# Side-chain replacements in a minibinder against a cupin domain-containing protein

The target was a cupin domain-containing protein from Actinomycetota, possibly a single domain of it.

Target sequence: MHAAVAETTYRPGVHPAATLRAHDDAVVGDRRESVMAGMDKRSLDEPDESRRPDKTVLDVVSLPGATVGRIRLQPGWRWSECIKPIAGTASCQTPHLGYVIAGRLHLRDDSGAELDIGPGDAYQVAPGHDAWVVGEEQFVALEFDSKTAETYATG

Starting binder: MSIEELARKWAELFRRYLDMMRSKGKVEEALEQAEDFIDFIAYIVKGGGLKDEYEVYEALSPEEKEEFRRRLRRLLREKAEEYRRELAAQ

Predicted complex (target, then binder):
Amino acid sequence: MHAAVAETTYRPGVHPAATLRAHDDAVVGDRRESVMAGMDKRSLDEPDESRRPDKTVLDVVSLPGATVGRIRLQPGWRWSECIKPIAGTASCQTPHLGYVIAGRLHLRDDSGAELDIGPGDAYQVAPGHDAWVVGEEQFVALEFDSKTAETYATG
Amino acid sequence: MSIEELARKWAELFRRYLDMMRSKGKVEEALEQAEDFIDFIAYIVKGGGLKDEYEVYEALSPEEKEEFRRRLRRLLREKAEEYRRELAAQ
Repeated sequence: MHAAVAETTYRPGVHPAATLRAHDDAVVGDRRESVMAGMDKRSLDEPDESRRPDKTVLDVVSLPGATVGRIRLQPGWRWSECIKPIAGTASCQTPHLGYVIAGRLHLRDDSGAELDIGPGDAYQVAPGHDAWVVGEEQFVALEFDSKTAETYATG
Repeated sequence: MSIEELARKWAELFRRYLDMMRSKGKVEEALEQAEDFIDFIAYIVKGGGLKDEYEVYEALSPEEKEEFRRRLRRLLREKAEEYRRELAAQ
């Protein structure tokens, strides 16, 4: 158990307060006590947010040190077709850090480099890429919003 | 920038979503999801479409974020109603 580390970095409610307030205040007002104890869990089967853009389900939970998402993409999903018309950028500018549970995804960055990721792969992708689901299997991955520069800048 | 200005900028992405879904023959589904779009829009804004606006949102206090979400939800309803009227006029 890492009690010393947990005590020095614990700051509940500072960063995700607005996101957490909408869902937490109605149902789980006493959950903050377990966070203050240095251990917390959240279930992606009971997400704080669920986002359903075209061919996508993104379930999101917030923990004190990170946001965790589970992304599910249907066959035929492609960022440049499903997201680009809304986003207004030529390519995806979101960095990704994740782990593939099922299915396969192909990535192409703005320089033309390509990567294929599949079950069991951990992956990191810099801003400036397109991506698409390969084959007829749903792509399922966990993504960790560690935006470490933002977290370290505030913490 | 004010909370109202921020919410209006985020709400403009909803019209792009509706136009895209209309081109795919799914505009009715998209209009039914107007209030649910608030959860999706943060993903789009964070991904670079309105990155500077996302940073402003992140710096808001909890109370300000709650007000922002209320204003955004109202604006999304209004845009859906406006879009429906435009469709009916065609």

All structures and binding effects here came from computation rather than measurement.

## A42W and I44L

After A42W and I44L, both in helix 2, the binder was predicted to hold the target more loosely than the starting design did. Neither design could be placed reliably, so contacts offered no explanation. The start remained the template, the best design so far.

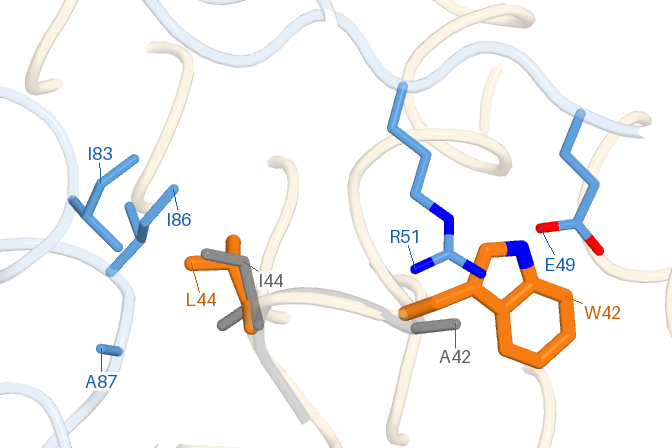
A42W and I44L, with old side chains in gray, new ones in orange, and target E49, R51, I83, I86 and A87 in blue. Dashes in these pictures mark polar contacts in a single prediction; the text goes by what most predictions agree on, which may be fewer bonds.

## G49D

The loop replacement G49D rendered the binder far more potent in predicted binding. A well-defined pose appeared, with binder D49 forming a backbone-to-backbone hydrogen bond to target A87 and resting against target G88. Aspartate may have steadied a loop that glycine left flexible. This candidate became the template.

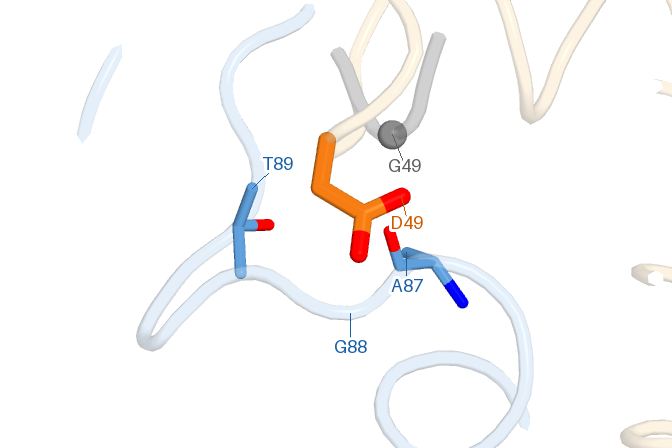
G49D beside target A87, G88 and T89.

## G47A

When G47A was introduced at the end of helix 2, modelled binding weakened. Alanine kept the backbone hydrogen bond to target Q93 and added contact with target T94, so the contacts did not explain the loss. The template stayed.

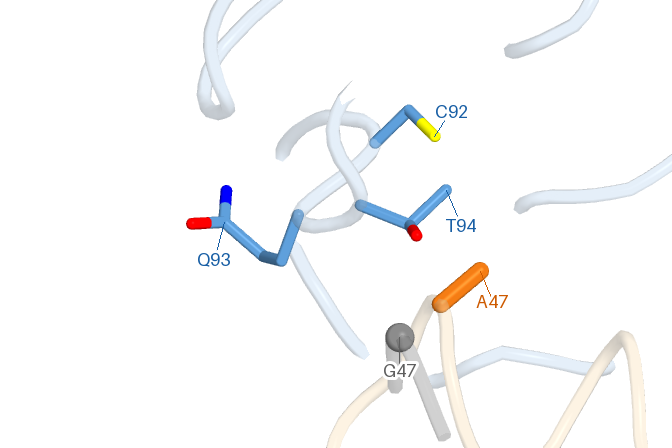
G47A with target C92, Q93 and T94.

## D49K

After D49K, the binder's predicted hold was far looser than the template's. The pose that had set the loop against target A87 and G88 was no longer dependable, suggesting that a long, positive side chain suited this spot poorly. Aspartate was kept.

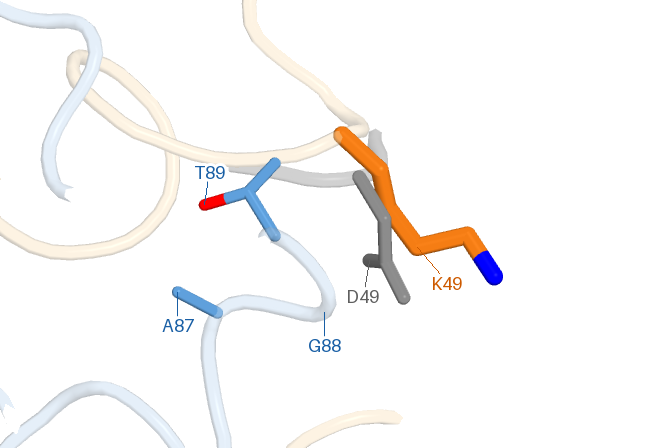
D49K near target A87, G88 and T89.

## G47Y and G48Y

G47Y with G48Y made the binder far less potent in the calculations. Binder G47 had hydrogen-bonded to target Q93, and G48 had grazed target A87 and T89. The candidate had no reliable placement, perhaps because two rings crowded this turn, and was dropped.

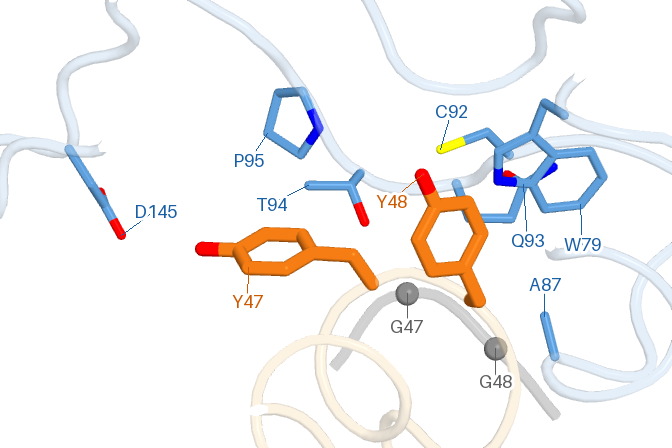
G47Y and G48Y laid onto the earlier pose, with target residues including A87, Q93 and T94.

## D39Q and I44V

With D39Q and I44V introduced into helix 2, expected binding fell sharply. Binder D39 had hydrogen-bonded to target R51 while lying near the like-charged target E49, and binder I44 had leaned on target I86 and A87. No clear pose remained, and neither replacement could be blamed alone. Both were discarded.

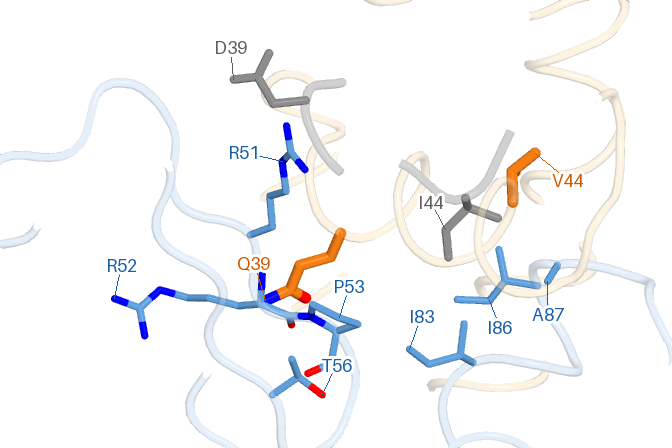
D39Q and I44V laid onto the earlier pose, with target residues including R51, I86 and A87.

## L13M and D39N

After L13M and D39N, the binder was computed to hold on about as tightly as the template. In helix 1, methionine settled against target I86 and A87, where leucine had only brushed I86. Asparagine removed the charge conflict with target E49 but lost the hydrogen bond to target R51. These effects may have cancelled, and the template stood.

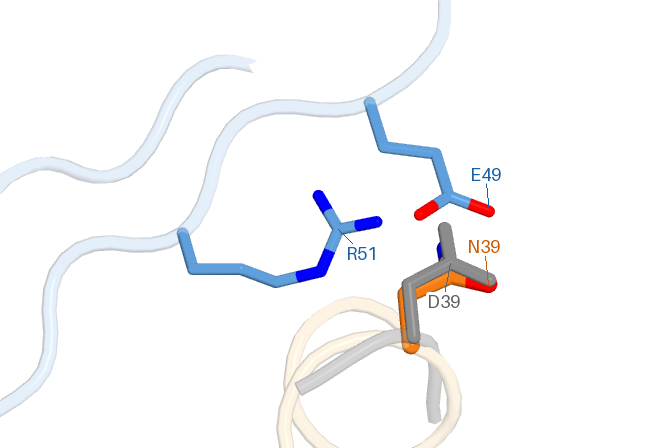
D39N with target E49 and R51.

## Y43F and D49Y

Y43F and D49Y left the binder far less potent in predicted binding. Binder Y43, in helix 2, had only skimmed target R51, T94 and H96, whereas D49 had bonded to target A87. Losing aspartate seemed the likelier cause, though it was not isolated here. The candidate lacked a trustworthy pose and was set aside.

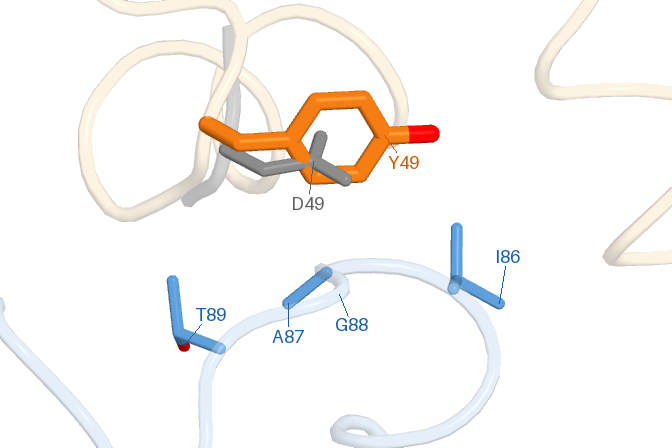
D49Y with target I86, A87, G88 and T89.

## K24R and K26E

When K24R in helix 1 and K26E in helix 2 were introduced, computed binding weakened. Both lysines had formed salt bridges with target D54. Arginine kept its bridge but approached the positive target R52, while glutamate lost the other. The pose moved, and binder M21 left target D54. The lysines were retained.

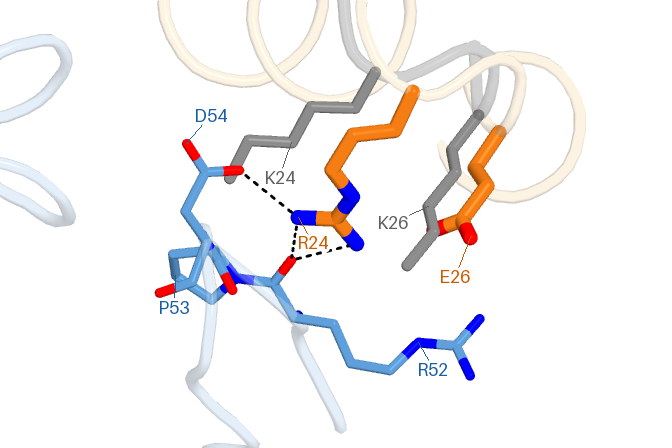
K24R and K26E with target R52, P53 and D54, the old binder laid onto the new pose.

## G48V and K65Q

After G48V and K65Q, the modelled grip was far looser than the template's. Binder G48 had lain lightly against target A87 and T89, while K65, in helix 4, had no lasting contact. The pose became uncertain, possibly because branched valine strained the loop. Neither replacement was kept.

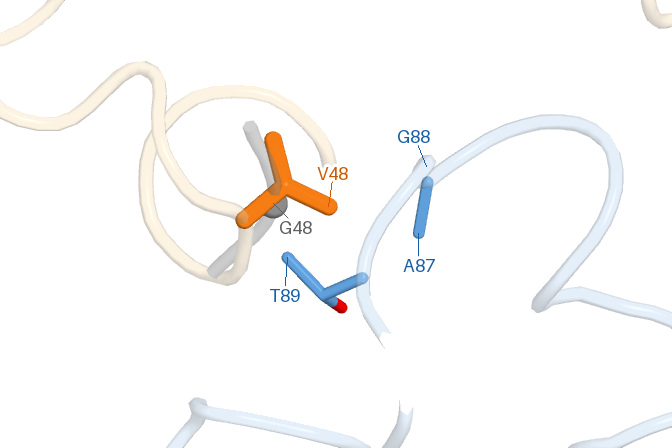
G48V laid onto the earlier pose, with target A87, G88 and T89.

## F40W and G47A

F40W with G47A rendered the binder far more potent in the predictions. In helix 2, tryptophan kept phenylalanine's contacts with target R51, P53 and I86 and added R52. In the shifted pose, binder A47 touched target Q93 without the former hydrogen bond, and binder D39 eased away from target E49. Since G47A alone had hurt, the larger ring probably drove the gain. Both replacements entered the template.

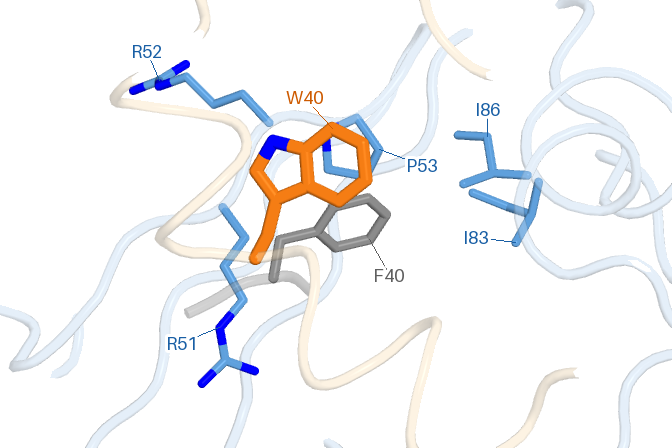
F40W with target R51, R52, P53, I83 and I86.

## F37L and D49N

Once F37L and D49N were introduced, predicted binding dropped steeply. Leucine lost a faint helix 2 contact with target I86. Asparagine lost the hydrogen bond to target A87, only grazing A87 and T89, and binder R16 left target P85 as the pose shifted. Aspartate's charge may therefore have mattered, although the pairing left this unproven. The template was unchanged.

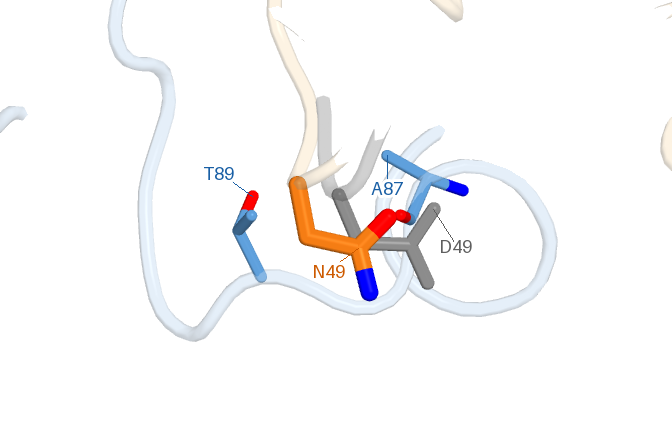
D49N with target A87 and T89, the old binder laid onto the new pose.

## W40M

After W40M, the binder was expected to hold on far more loosely. Of tryptophan's target partners R51, R52, P53 and I86, methionine kept only P53. The binder shifted, losing helix 1 contacts with target D54, C82 and P85. A flexible chain apparently could not span this surface as the broad ring did, so W40 stayed.

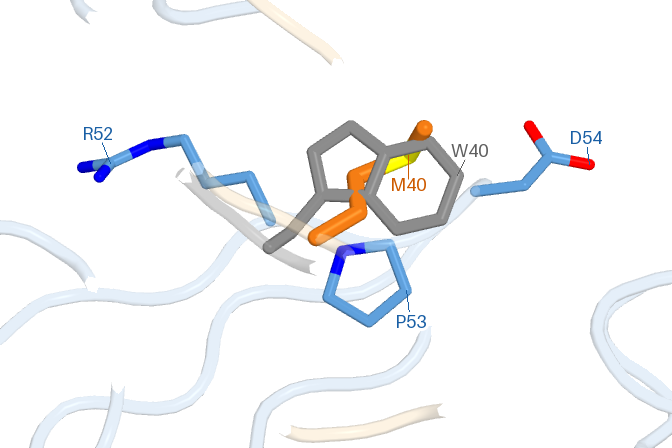
W40M with target R52, P53 and D54, the old binder laid onto the new pose.

## Y43F and A47S

Y43F and A47S made the binder neither more nor less potent in modelled binding. In an altered pose, phenylalanine gave up tyrosine's hydrogen bond and packing with target R51 and merely brushed target H2. Serine kept contact with target Q93 and hydrogen-bonded to T94, perhaps compensating. The candidate was not adopted.

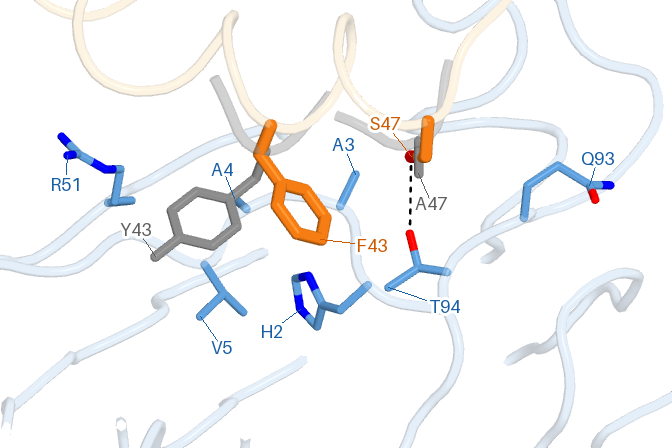
Y43F and A47S with target residues including H2, R51, Q93 and T94.

## I44W

When I44W was introduced, computed binding weakened greatly. Isoleucine had fitted against target I83, I86 and A87. Tryptophan traded A87 for P53, and the accompanying shift separated binder W40 from target I86. The site seemed too tight for another large ring, and isoleucine remained.

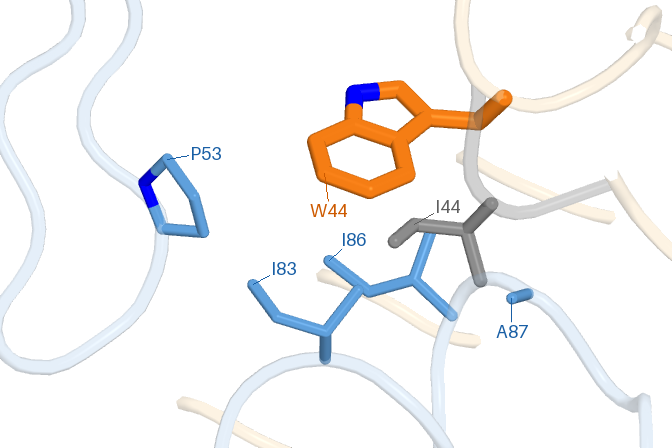
I44W with target P53, I83, I86 and A87.

## I44L and K46L

After I44L and K46L, the predicted hold was far looser than the template's. Binder K46, in helix 2, had no persistent target partner, so suspicion fell on leucine fitting target I83, I86 and A87 less well than isoleucine. With two replacements and no credible pose, this stayed an inference. Both were dropped.

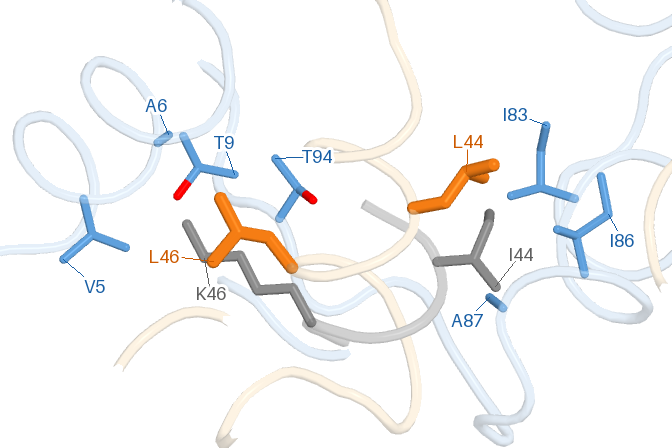
I44L and K46L with target residues including I83, I86, A87 and T94.

## R16I and G48W

R16I and G48W rendered the binder far less potent in computed binding. Binder R16, in helix 1, had lain across target P85 and I86 and hydrogen-bonded to the I86 backbone, which an isoleucine side chain cannot do. Tryptophan may also have crowded the loop near target A87 and T89. No convincing pose emerged, and the template stood.

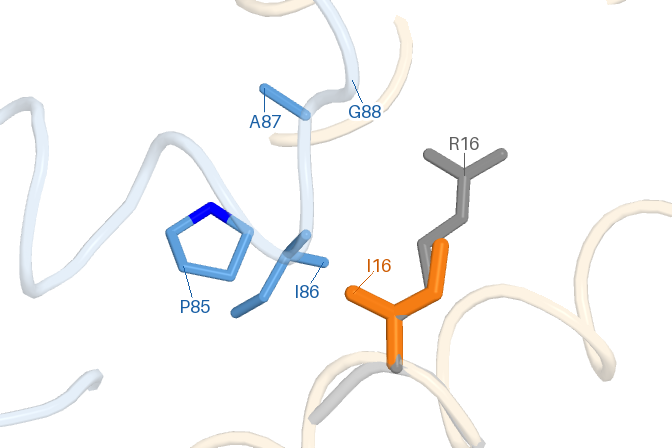
R16I laid onto the earlier pose, with target P85, I86, A87 and G88.

## D39Q and A42P

When D39Q and A42P were introduced, predicted binding improved. Glutamine, like aspartate, only skimmed target E49 and R51, and binder position 42 had no stable contact before or after. The pose shifted, but the contacts did not explain the gain. Removing a negative charge or bending helix 2 with proline might have contributed. Both replacements were kept.

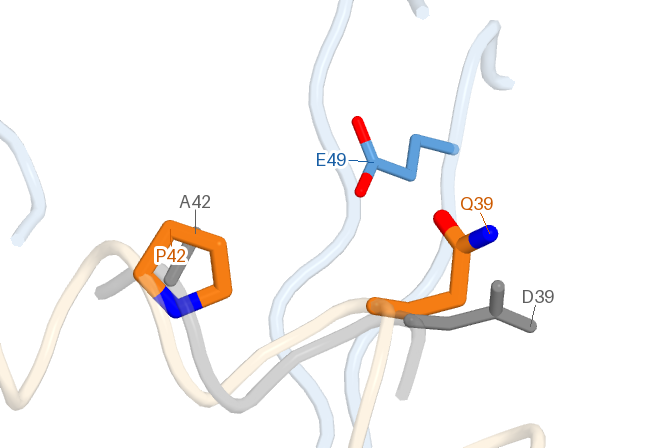
D39Q and A42P with target E49.

## The resulting design and the target's preferences

The best design carried D39Q, F40W, A42P, G47A and G49D, and was predicted to bind far better than the start, with a confidently modelled interface.

Final binder: MSIEELARKWAELFRRYLDMMRSKGKVEEALEQAEDFIQWIPYIVKAGDLKDEYEVYEALSPEEKEEFRRRLRRLLREKAEEYRRELAAQ

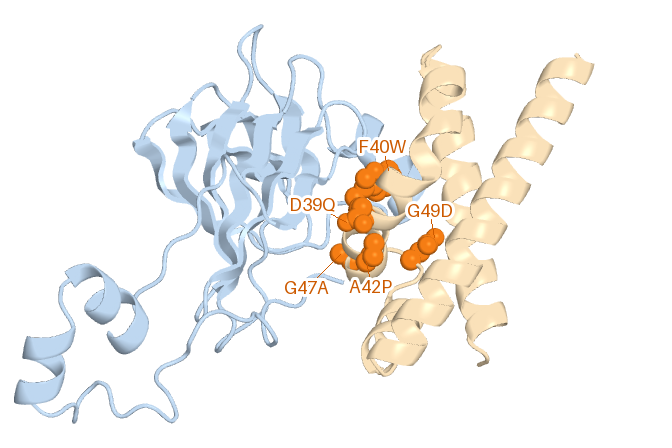
The final complex, with the target pale blue, the binder pale orange and side chains differing from the start as orange spheres.

The predictions favored a hydrophobic center around target I86. This meant a broad tryptophan at binder position 40, reaching target R51 through P53, and isoleucine at 44, joined by binder Y17 and M20. Around that center they favored aspartate at binder position 49 beside target A87 and G88, and lysines at 24 and 26 paired with target D54, which binder M21 also touched. Arginine at binder position 16 bonded to the target I86 backbone, and a small residue at 47 sat beside target Q93 and T94.

The predictions disfavored methionine at binder position 40, tryptophan at 44 and lysine at 49. Candidates that enlarged binder G48, reversed the charge of K26, removed R16 or otherwise replaced I44 or D49 also had weaker predicted binding, although each carried a second replacement that could have shared the blame.